The target is 3-ketoacyl-ACP reductase from Nocardiaceae, a type of enzyme known for its role in fatty acid synthesis.

Target sequence: MAVAVHHAGGAIINFSTSVTKLAFPGYAPYAASKGAVDAITLVLARELRGRDITVNAVAPGPTATSLFLDGKDSDTIATLEKATPLERLGQPEDIAESVAFLAGPARWANGQVIYVNGGAI

The site is a strand of the target flanked by helices, with a mix of nonpolar and charged side chains. A 92-residue minibinder pairs its first strand with that strand and lays its second and third helices on the surrounding surface.

Starting binder sequence: MLERLLEELRRRLPDVPEEQLRHLAIVSAANLEIIGEPFVINVVVYDGVANVVLLASEDRSKYRPSDEEEAEEGQRYIVEALRRRGFRVRRL

Backbone model:
């Protein structure tokens, strides 16, 4: 059963990455750019002071999408799964649910980077 | 480049105030121009509507057909999660 969520305020949800913390070799430009998204998230939240608009970023960990899985062998995937306490890759729905939570009921979360990675960091 | 993103956001989100559109444009430019990602998704809730906007890089050399399909799939999951929570949702 879907729960209706109604509020007068607004929300902006940016997309960052858990790679800023997982620190995978070869990802320095990617991590730097997503670090910029992290940094401006709080700035943007503060610029909207008084307007009842939240600004947060969702920072996914390794997620089972076609693009992510392409070219990776089963050993590599297993290693990534073991890197999280939940012992699996994320699914697109896992990320989408966090976005929906921030879009609606999470009104006190503001200016934050929310890591959604199964506990990998 | 920022002005192009802002113009596109104005077109897709005519109801959203300019200040918020500028913020979305800044985040989009960081993803599309600095990182070089072929697509970015923006989620903005304003006036009771959740807008899920898919923007593309101008640089066609970054595109593979699978990149667009994956971005659209990610957009779909977000739209569906928002609708399940009772939002009015525009997929843009």
């Amino acid at each position: 059963m879907a729960v209706a969520v109604h509020h007068a305020g607004g929300a902006i949800i940016n997309f960052s990455t858990s790679v800023t913390k997982l620190a995978f070799p070869g990802y320095a430009p990617y991590a730097a750019s997503k670090g910029a998204v992290d940094a401006i998230t709080l700035v943007l939240a503060r610029e909207l002071r008084g307007r009842d608009i939240t600004v947060n970023a969702v920072a996914p960990g390794p997620t089972a999408t076609s693009l992510f899985l392409d070219g990776k062998d089963s050993d590599t995937i297993a290693t990534l799964e073991k890197a999280t306490p939940l012992e699996r890759l994320g699914q697109p729905e896992d990320i989408a649910e966090s976005v929906a939570f921030l879009a609606g009921p999470a009104r006190w979360a503001n200016g934050q980077v929310i890591y959604v990675n199964g506990g990998a960091i | 480049m920022l002005e192009r993103l802002l113009e596109e956001l104005r077109r897709r989100l005519p109801d959203v105030p300019e200040e918020q559109l500028r913020h979305l444009a800044i985040v989009s430019a960081a993803n599309l121009e600095i990182i070089g990602e072929p697509f970015v998704i923006n989620v903005v809730v304003y006036d009771g509507v959740a807008n899920v906007v898919l923007l593309a890089s101008e640089d066609r050399s970054k595109y593979r057909p699978s990149d667009e399909e994956e971005a659209e799939e990610g957009q779909r999951y977000i739209v569906e999660a928002l609708r399940r929570r009772g939002f009015r949702v525009r997929r843009l």

All structures and binding effects here are inferred by computation, not observed in experiments. Each design mutates the working design, meaning the best so far.

## Design 1: R84N

Problem: Is R84N bad news for predicted binding?

Solution: Yes, binding is predicted to suffer. Arg84, on the binder's third helix, forms a salt bridge with target Glu97. The shorter, neutral asparagine finds no lasting contact, which probably explains the loss. The starting sequence remains the working design.

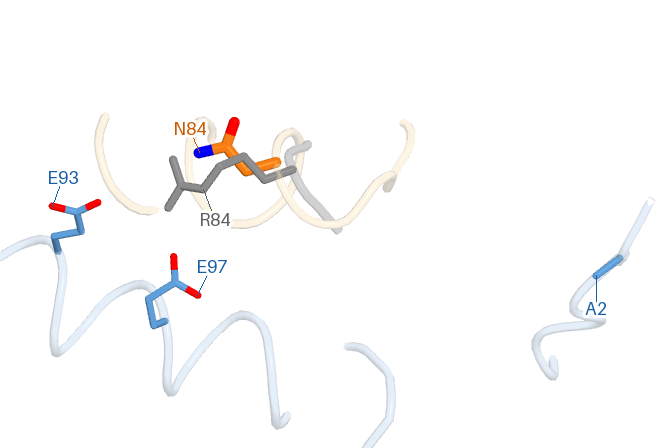
R84N near target Glu93 and Glu97, with the old side chain gray, the new one orange and target residues blue. The close-ups each come from a single predicted structure, whose polar contacts are dashed; the text counts only contacts that most of the models share.

## Design 2: L82V

Problem: Does L82V make the modelled binder stickier?

Solution: No, it is predicted to be about equally sticky. Leucine and valine both rest against target Ala100 from the third helix, so a smaller nonpolar side chain seems sufficient. The working design keeps Leu82.

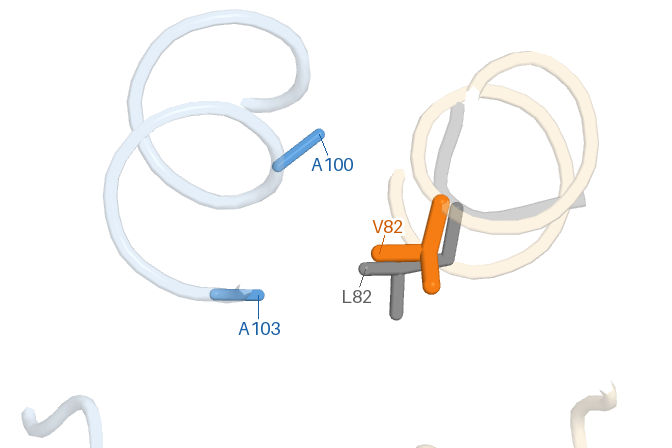
L82V beside target Ala100 and Ala103.

## Design 3: L24F

Problem: Should we worry about L24F?

Solution: Yes, binding is predicted to worsen. Leu24, on the binder's second helix, only grazes target Ile12, and phenylalanine makes no stable contact. Binder Glu70 gains contact with target Ser66, but binder Glu19 leaves target Leu48. The bulky ring may shift the helix, and it is not kept.

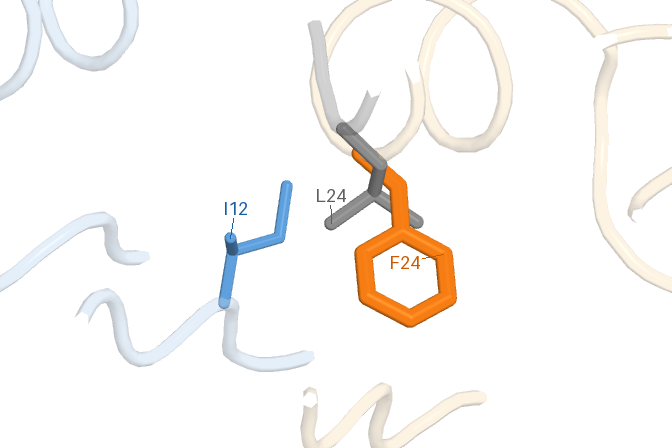
L24F near target Ile12.

## Design 4: Y77H

Problem: Is Y77H bad news for the interface?

Solution: No, the prediction is neutral. Either ring on the third helix lies against target Pro92 and Glu93, suggesting that the tyrosine hydroxyl is dispensable. A salt bridge also appears between binder Arg64 and target Asp70, without a net gain. The binder keeps Tyr77.

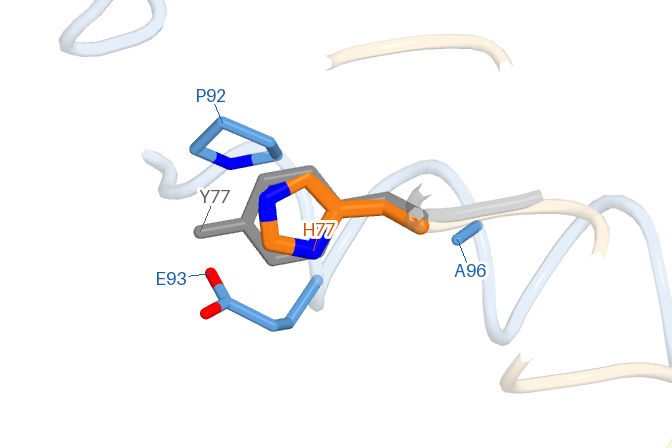
Y77H beside target Pro92, Glu93 and Ala96.

## Design 5: E19R

Problem: Is E19R expected to make the binder stickier?

Solution: No, it is predicted to be less sticky. Glu19, on the binder's second helix, leans on target Leu48 and forms a salt bridge with target Arg51. Arginine loses both interactions and puts positive charge near Arg51, where repulsion is likely. Glutamate stays.

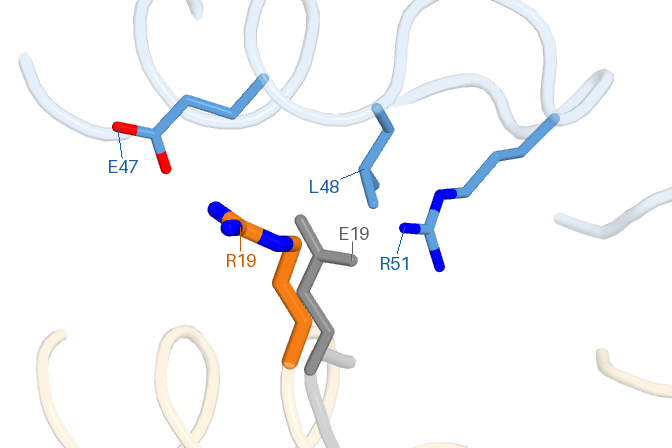
E19R near target Glu47, Leu48 and Arg51.

## Design 6: Q20T/A30E

Problem: Is Q20T/A30E cause for worry?

Solution: No, it is predicted to enhance binding. On the binder's second helix, Thr20 keeps glutamine's contact with target Ile12 but gives up target Ile53. Binder Glu30 reaches target Ala36, where alanine had no regular partner. That reach may help, though neither mutation is tested alone. Both enter the working design.

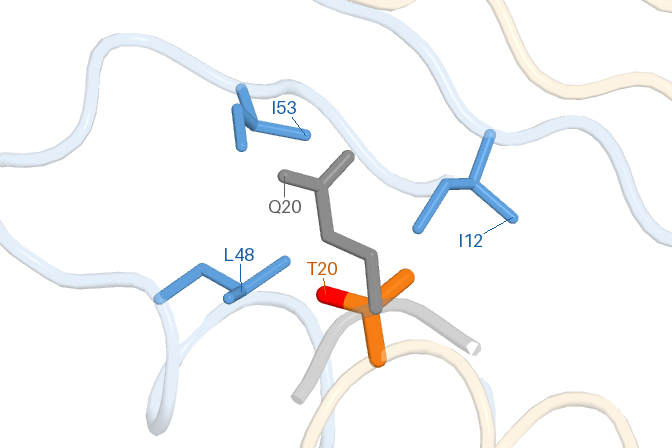
Q20T near target Ile12, Leu48 and Ile53.

## Design 7: L82Q

Problem: Does L82Q spell bad news for modelled binding?

Solution: Yes, predicted binding suffers greatly. Binder Leu82 sits against target Ala100, but the glutamine variant cannot be placed reliably on the target, so its contacts are unknown. Since valine is tolerated, a polar amide in a nonpolar spot is the likely trouble. Leucine stays.

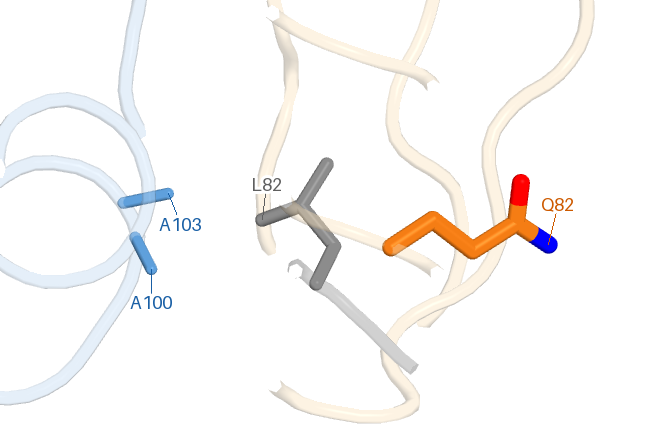
L82Q with target Ala100 and Ala103.

## Design 8: E30T

Problem: Does E30T give a stickier binder in the model?

Solution: No, the computed hold weakens. Binder Glu30 lies against target Ala36, whereas threonine meets target Ser33 instead. Its shorter reach may be responsible, and its branched side chain is also less suited to a helix. The working design keeps glutamate.

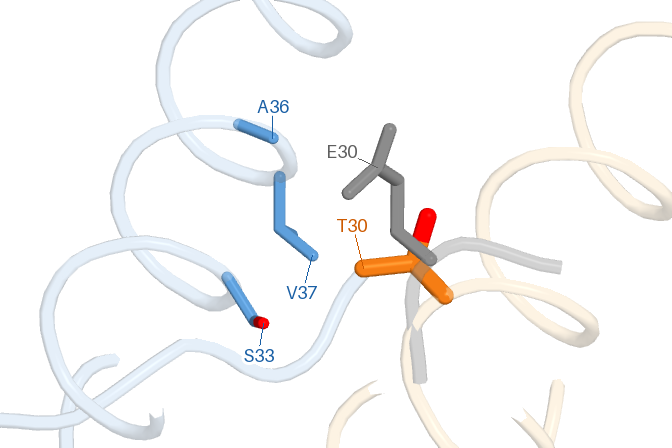
E30T near target Ser33, Ala36 and Val37.

## Design 9: V27A/R85E

Problem: Should V27A/R85E worry us?

Solution: Yes, binding is predicted to worsen sharply. On the second helix, alanine loses valine's contacts with target Asn14, Val37 and Ile40. On the third, glutamate still touches target Ala100 but loses arginine's contact with target Phe101 and its salt bridge to target Glu97. Binder Ile41 also leaves target Phe15. Lost packing and charge repulsion could both contribute, and neither mutation is kept.

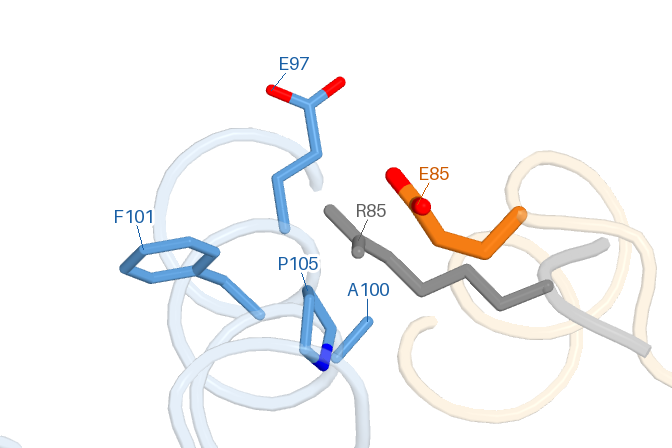
R85E near target Glu97, Ala100 and Phe101.

## Design 10: V27Y

Problem: Is V27Y bad news for computed binding?

Solution: No, good news: predicted binding rises. Like valine, tyrosine touches target Asn14 and Val37. It trades target Ile40 for Phe15 and hydrogen-bonds to that residue's backbone. A large ring with a polar tip seems to suit this spot, even though binder His23 loses its hydrogen bond to target Glu47 and binder Ile78 leaves target Ala96. V27Y joins the working design.

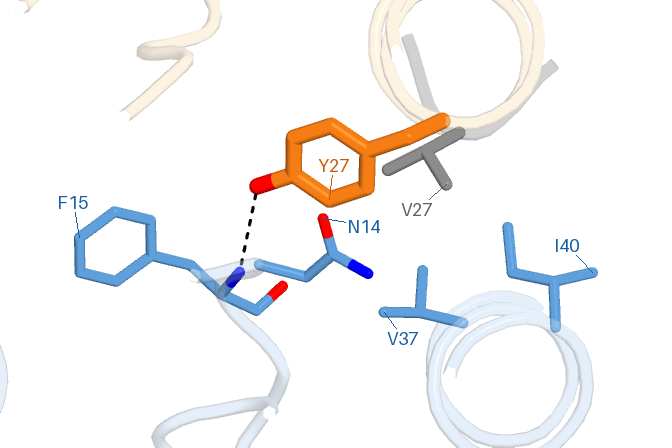
V27Y among target Asn14, Phe15, Val37 and Ile40.

## Design 11: I35G

Problem: Is the binder predicted to be stickier with I35G?

Solution: Yes, it is modelled as stickier. Ile35, late in the binder's second helix, presses against target Tyr30, Ser33 and Lys34, while glycine merely brushes Ser33. The contacts do not explain the gain, though relief of crowding or backbone strain is possible. I35G is carried forward.

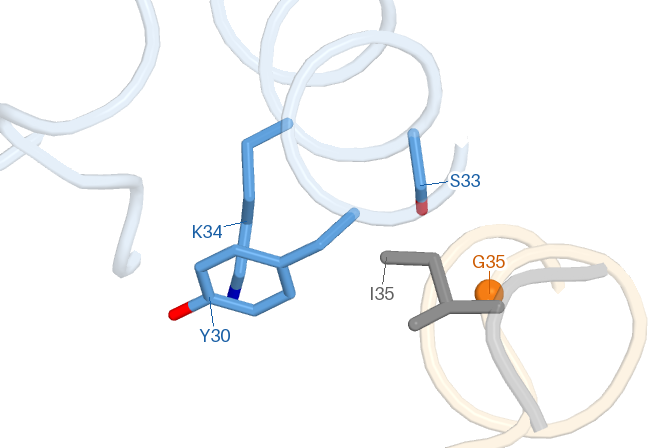
I35G near target Tyr30, Ser33 and Lys34.

## Design 12: E58A

Problem: Need we worry about E58A?

Solution: No, it seems to leave predicted binding alone. Neither side chain in this binder loop engages the target consistently, which probably explains the indifference. Binder His23 loses contact with target Glu47 at no evident cost. The mutation is not adopted.

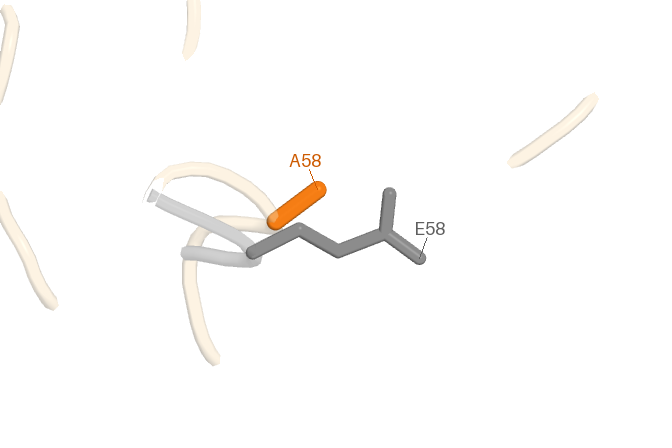
E58A, with no target residue close enough to draw.

## Design 13: H23R

Problem: Is H23R bad news for the complex?

Solution: Yes, predicted binding falls steeply. His23, on the binder's second helix, nestles against target Leu44, Glu47 and Leu48. Arginine keeps Leu44 and forms a salt bridge with Glu47, but leaves Leu48.

Elsewhere, binder Glu19 and Leu24 come off target Leu48 and Ile12, respectively. Target Ser33 gains contact with binder Ile34 but loses its hydrogen bond to binder Glu30. The long arginine may unsettle the helix, costing more than its salt bridge provides. Histidine stays.

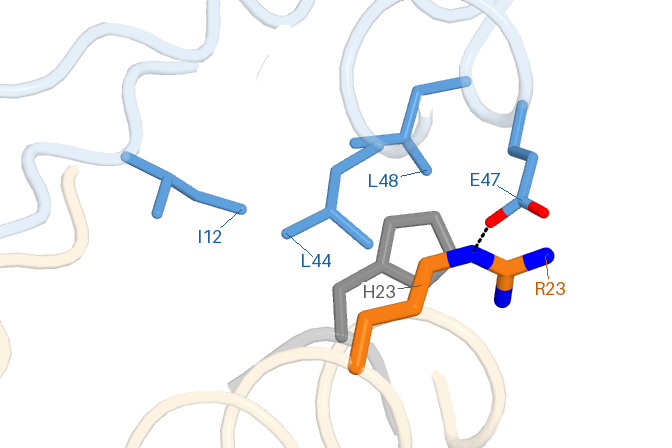
H23R among target Ile12, Leu44, Glu47 and Leu48.

## Design 14: N31I

Problem: Does N31I add to predicted stickiness?

Solution: No, the computed hold is about the same. Asn31, on the binder's second helix, hydrogen-bonds to target Lys34, while isoleucine simply rests against that lysine. Either packing compensates or the bond contributes little. The working design keeps asparagine.

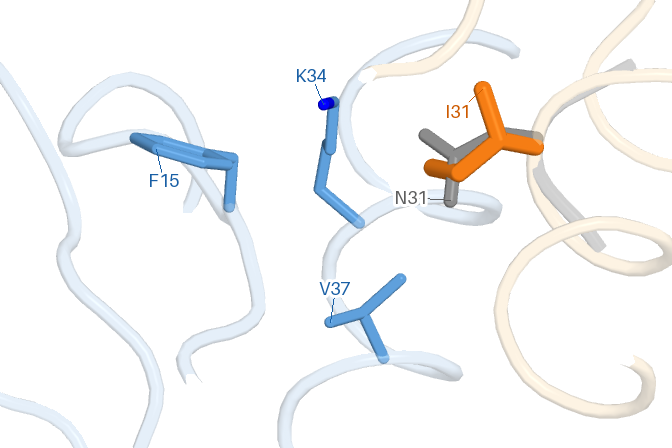
N31I near target Phe15, Lys34 and Val37.

## Design 15: I34N

Problem: Is there reason to fear I34N?

Solution: No, modelled binding hardly changes. Ile34, on the binder's second helix, has no persistent target contact, and asparagine only skims target Ser33. The backbone of binder Gly35 gains a hydrogen bond to that serine, apparently to little effect. The mutation is left behind.

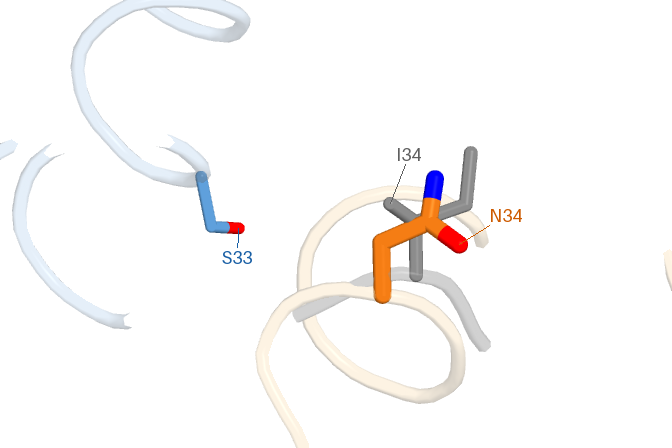
I34N near target Ser33.

## Design 16: N31A/E68V

Problem: Is N31A/E68V bad news for expected binding?

Solution: No, the prediction brings neutral news. Alanine gives up the hydrogen bond to target Lys34, and position 68 on the binder's third helix has no steady partner before or after. Together with N31I, this suggests that the bond is dispensable. The working design is unchanged.

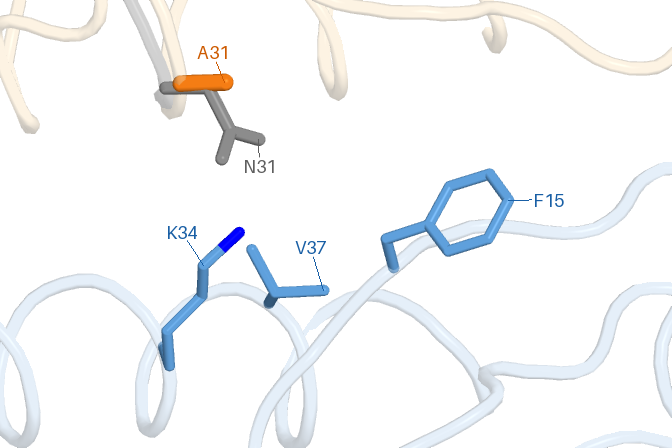
N31A near target Phe15, Lys34 and Val37.

## Design 17: R85F

Problem: Does R85F make the binder stickier in the prediction?

Solution: No, it is expected to be about equally sticky. Phenylalanine loses arginine's salt bridge to target Glu97 but retains target Ala100 and Phe101 and adds target Pro105. Extra nonpolar contact plausibly offsets the lost charge pair. The binder keeps Arg85.

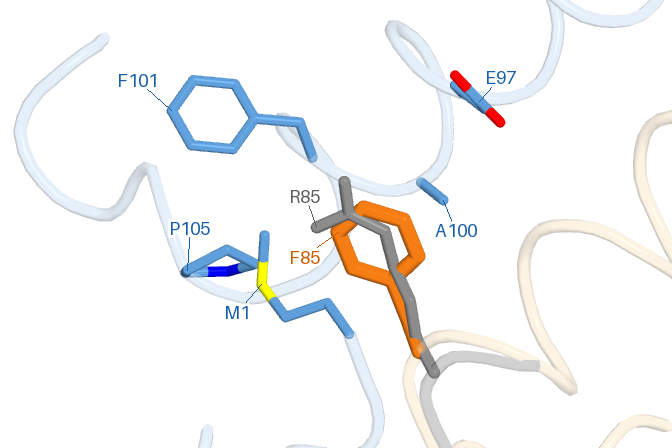
R85F among target Glu97, Ala100, Phe101 and Pro105.

## Design 18: H23R/L92Q

Problem: Should we be uneasy about H23R/L92Q?

Solution: Yes, binding is predicted to be far worse. Binder Arg23 touches target Leu44 and pairs with target Glu47, but again abandons target Leu48. Binder Glu19, Leu24 and Glu30 lose the same interactions as with H23R alone. Position 92, on the binder's third strand, has no lasting target contact either way. H23R by itself gives a similarly large loss, so it is the probable cause. Neither mutation is kept.

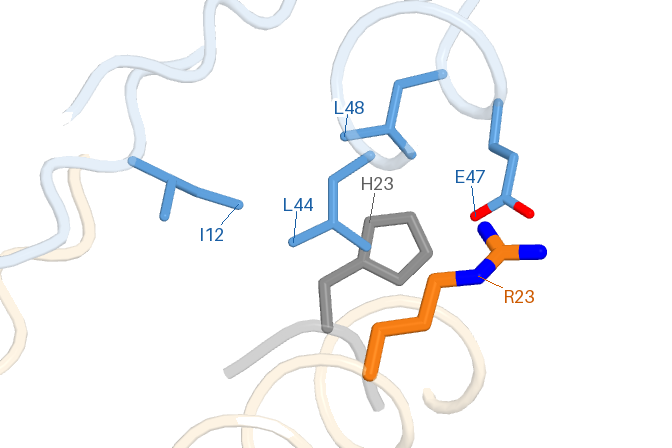
H23R beside target Ile12, Leu44, Glu47 and Leu48.

## Design 19: I78T/G86A

Problem: Does I78T/G86A bring bad news?

Solution: Yes, predicted binding suffers badly. Ile78, on the binder's third helix, rests on target Phe15, and Gly86 in the following loop grazes target Val5. The variant has no trustworthy placement, so new contacts cannot be read. Threonine may weaken nonpolar packing, or alanine may strain the loop, but their effects cannot be separated. Both are discarded.

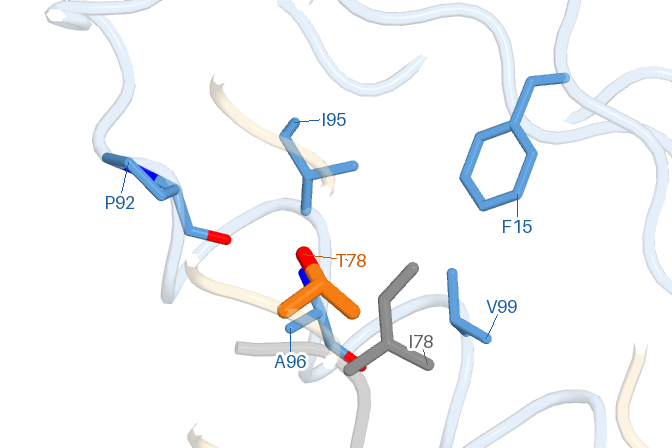
I78T, with the variant laid onto the earlier design's pose, near target Phe15, Ala96 and Val99.

## What this target wants

The best design overall carries Q20T/V27Y/A30E/I35G. It is predicted to bind far better than the start, and its interface is modelled with confidence.

Final binder sequence: MLERLLEELRRRLPDVPEETLRHLAIYSAENLEIGGEPFVINVVVYDGVANVVLLASEDRSKYRPSDEEEAEEGQRYIVEALRRRGFRVRRL

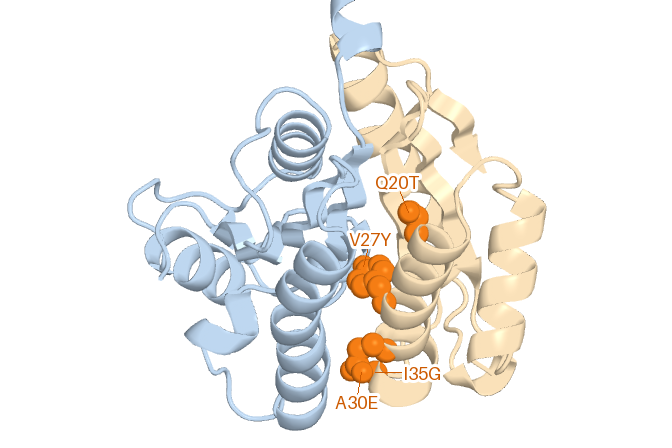
The whole final complex, with the target pale blue, the binder pale orange and side chains that differ from the start as orange spheres.

At the centre of the modelled interface, binder Val43 and Val45 form backbone hydrogen bonds with target Ile13 and Ala11, while binder Ile41 covers target Phe15. No design tests these positions.

Along the binder's second helix, the predictions favor glutamate at 19 facing target Arg51, histidine at 23 against target Leu44 and Leu48, and tyrosine at 27 reaching the backbone of target Phe15. They prefer glutamate to threonine at 30 and glycine to isoleucine at 35. Binder positions 31 and 34 tolerate the changes tried, and the separate value of Thr20 is unknown.

Along the third helix, they favor arginine at 84 for target Glu97 and a nonpolar side chain at 82 for target Ala100. Binder position 77 accepts tyrosine or histidine, and 85 accepts arginine or phenylalanine.

The predictions argue against arginine at binder positions 19 and 23, phenylalanine at 24, glutamine at 82 and asparagine at 84. They also disfavor V27A/R85E and I78T/G86A, though only as pairs.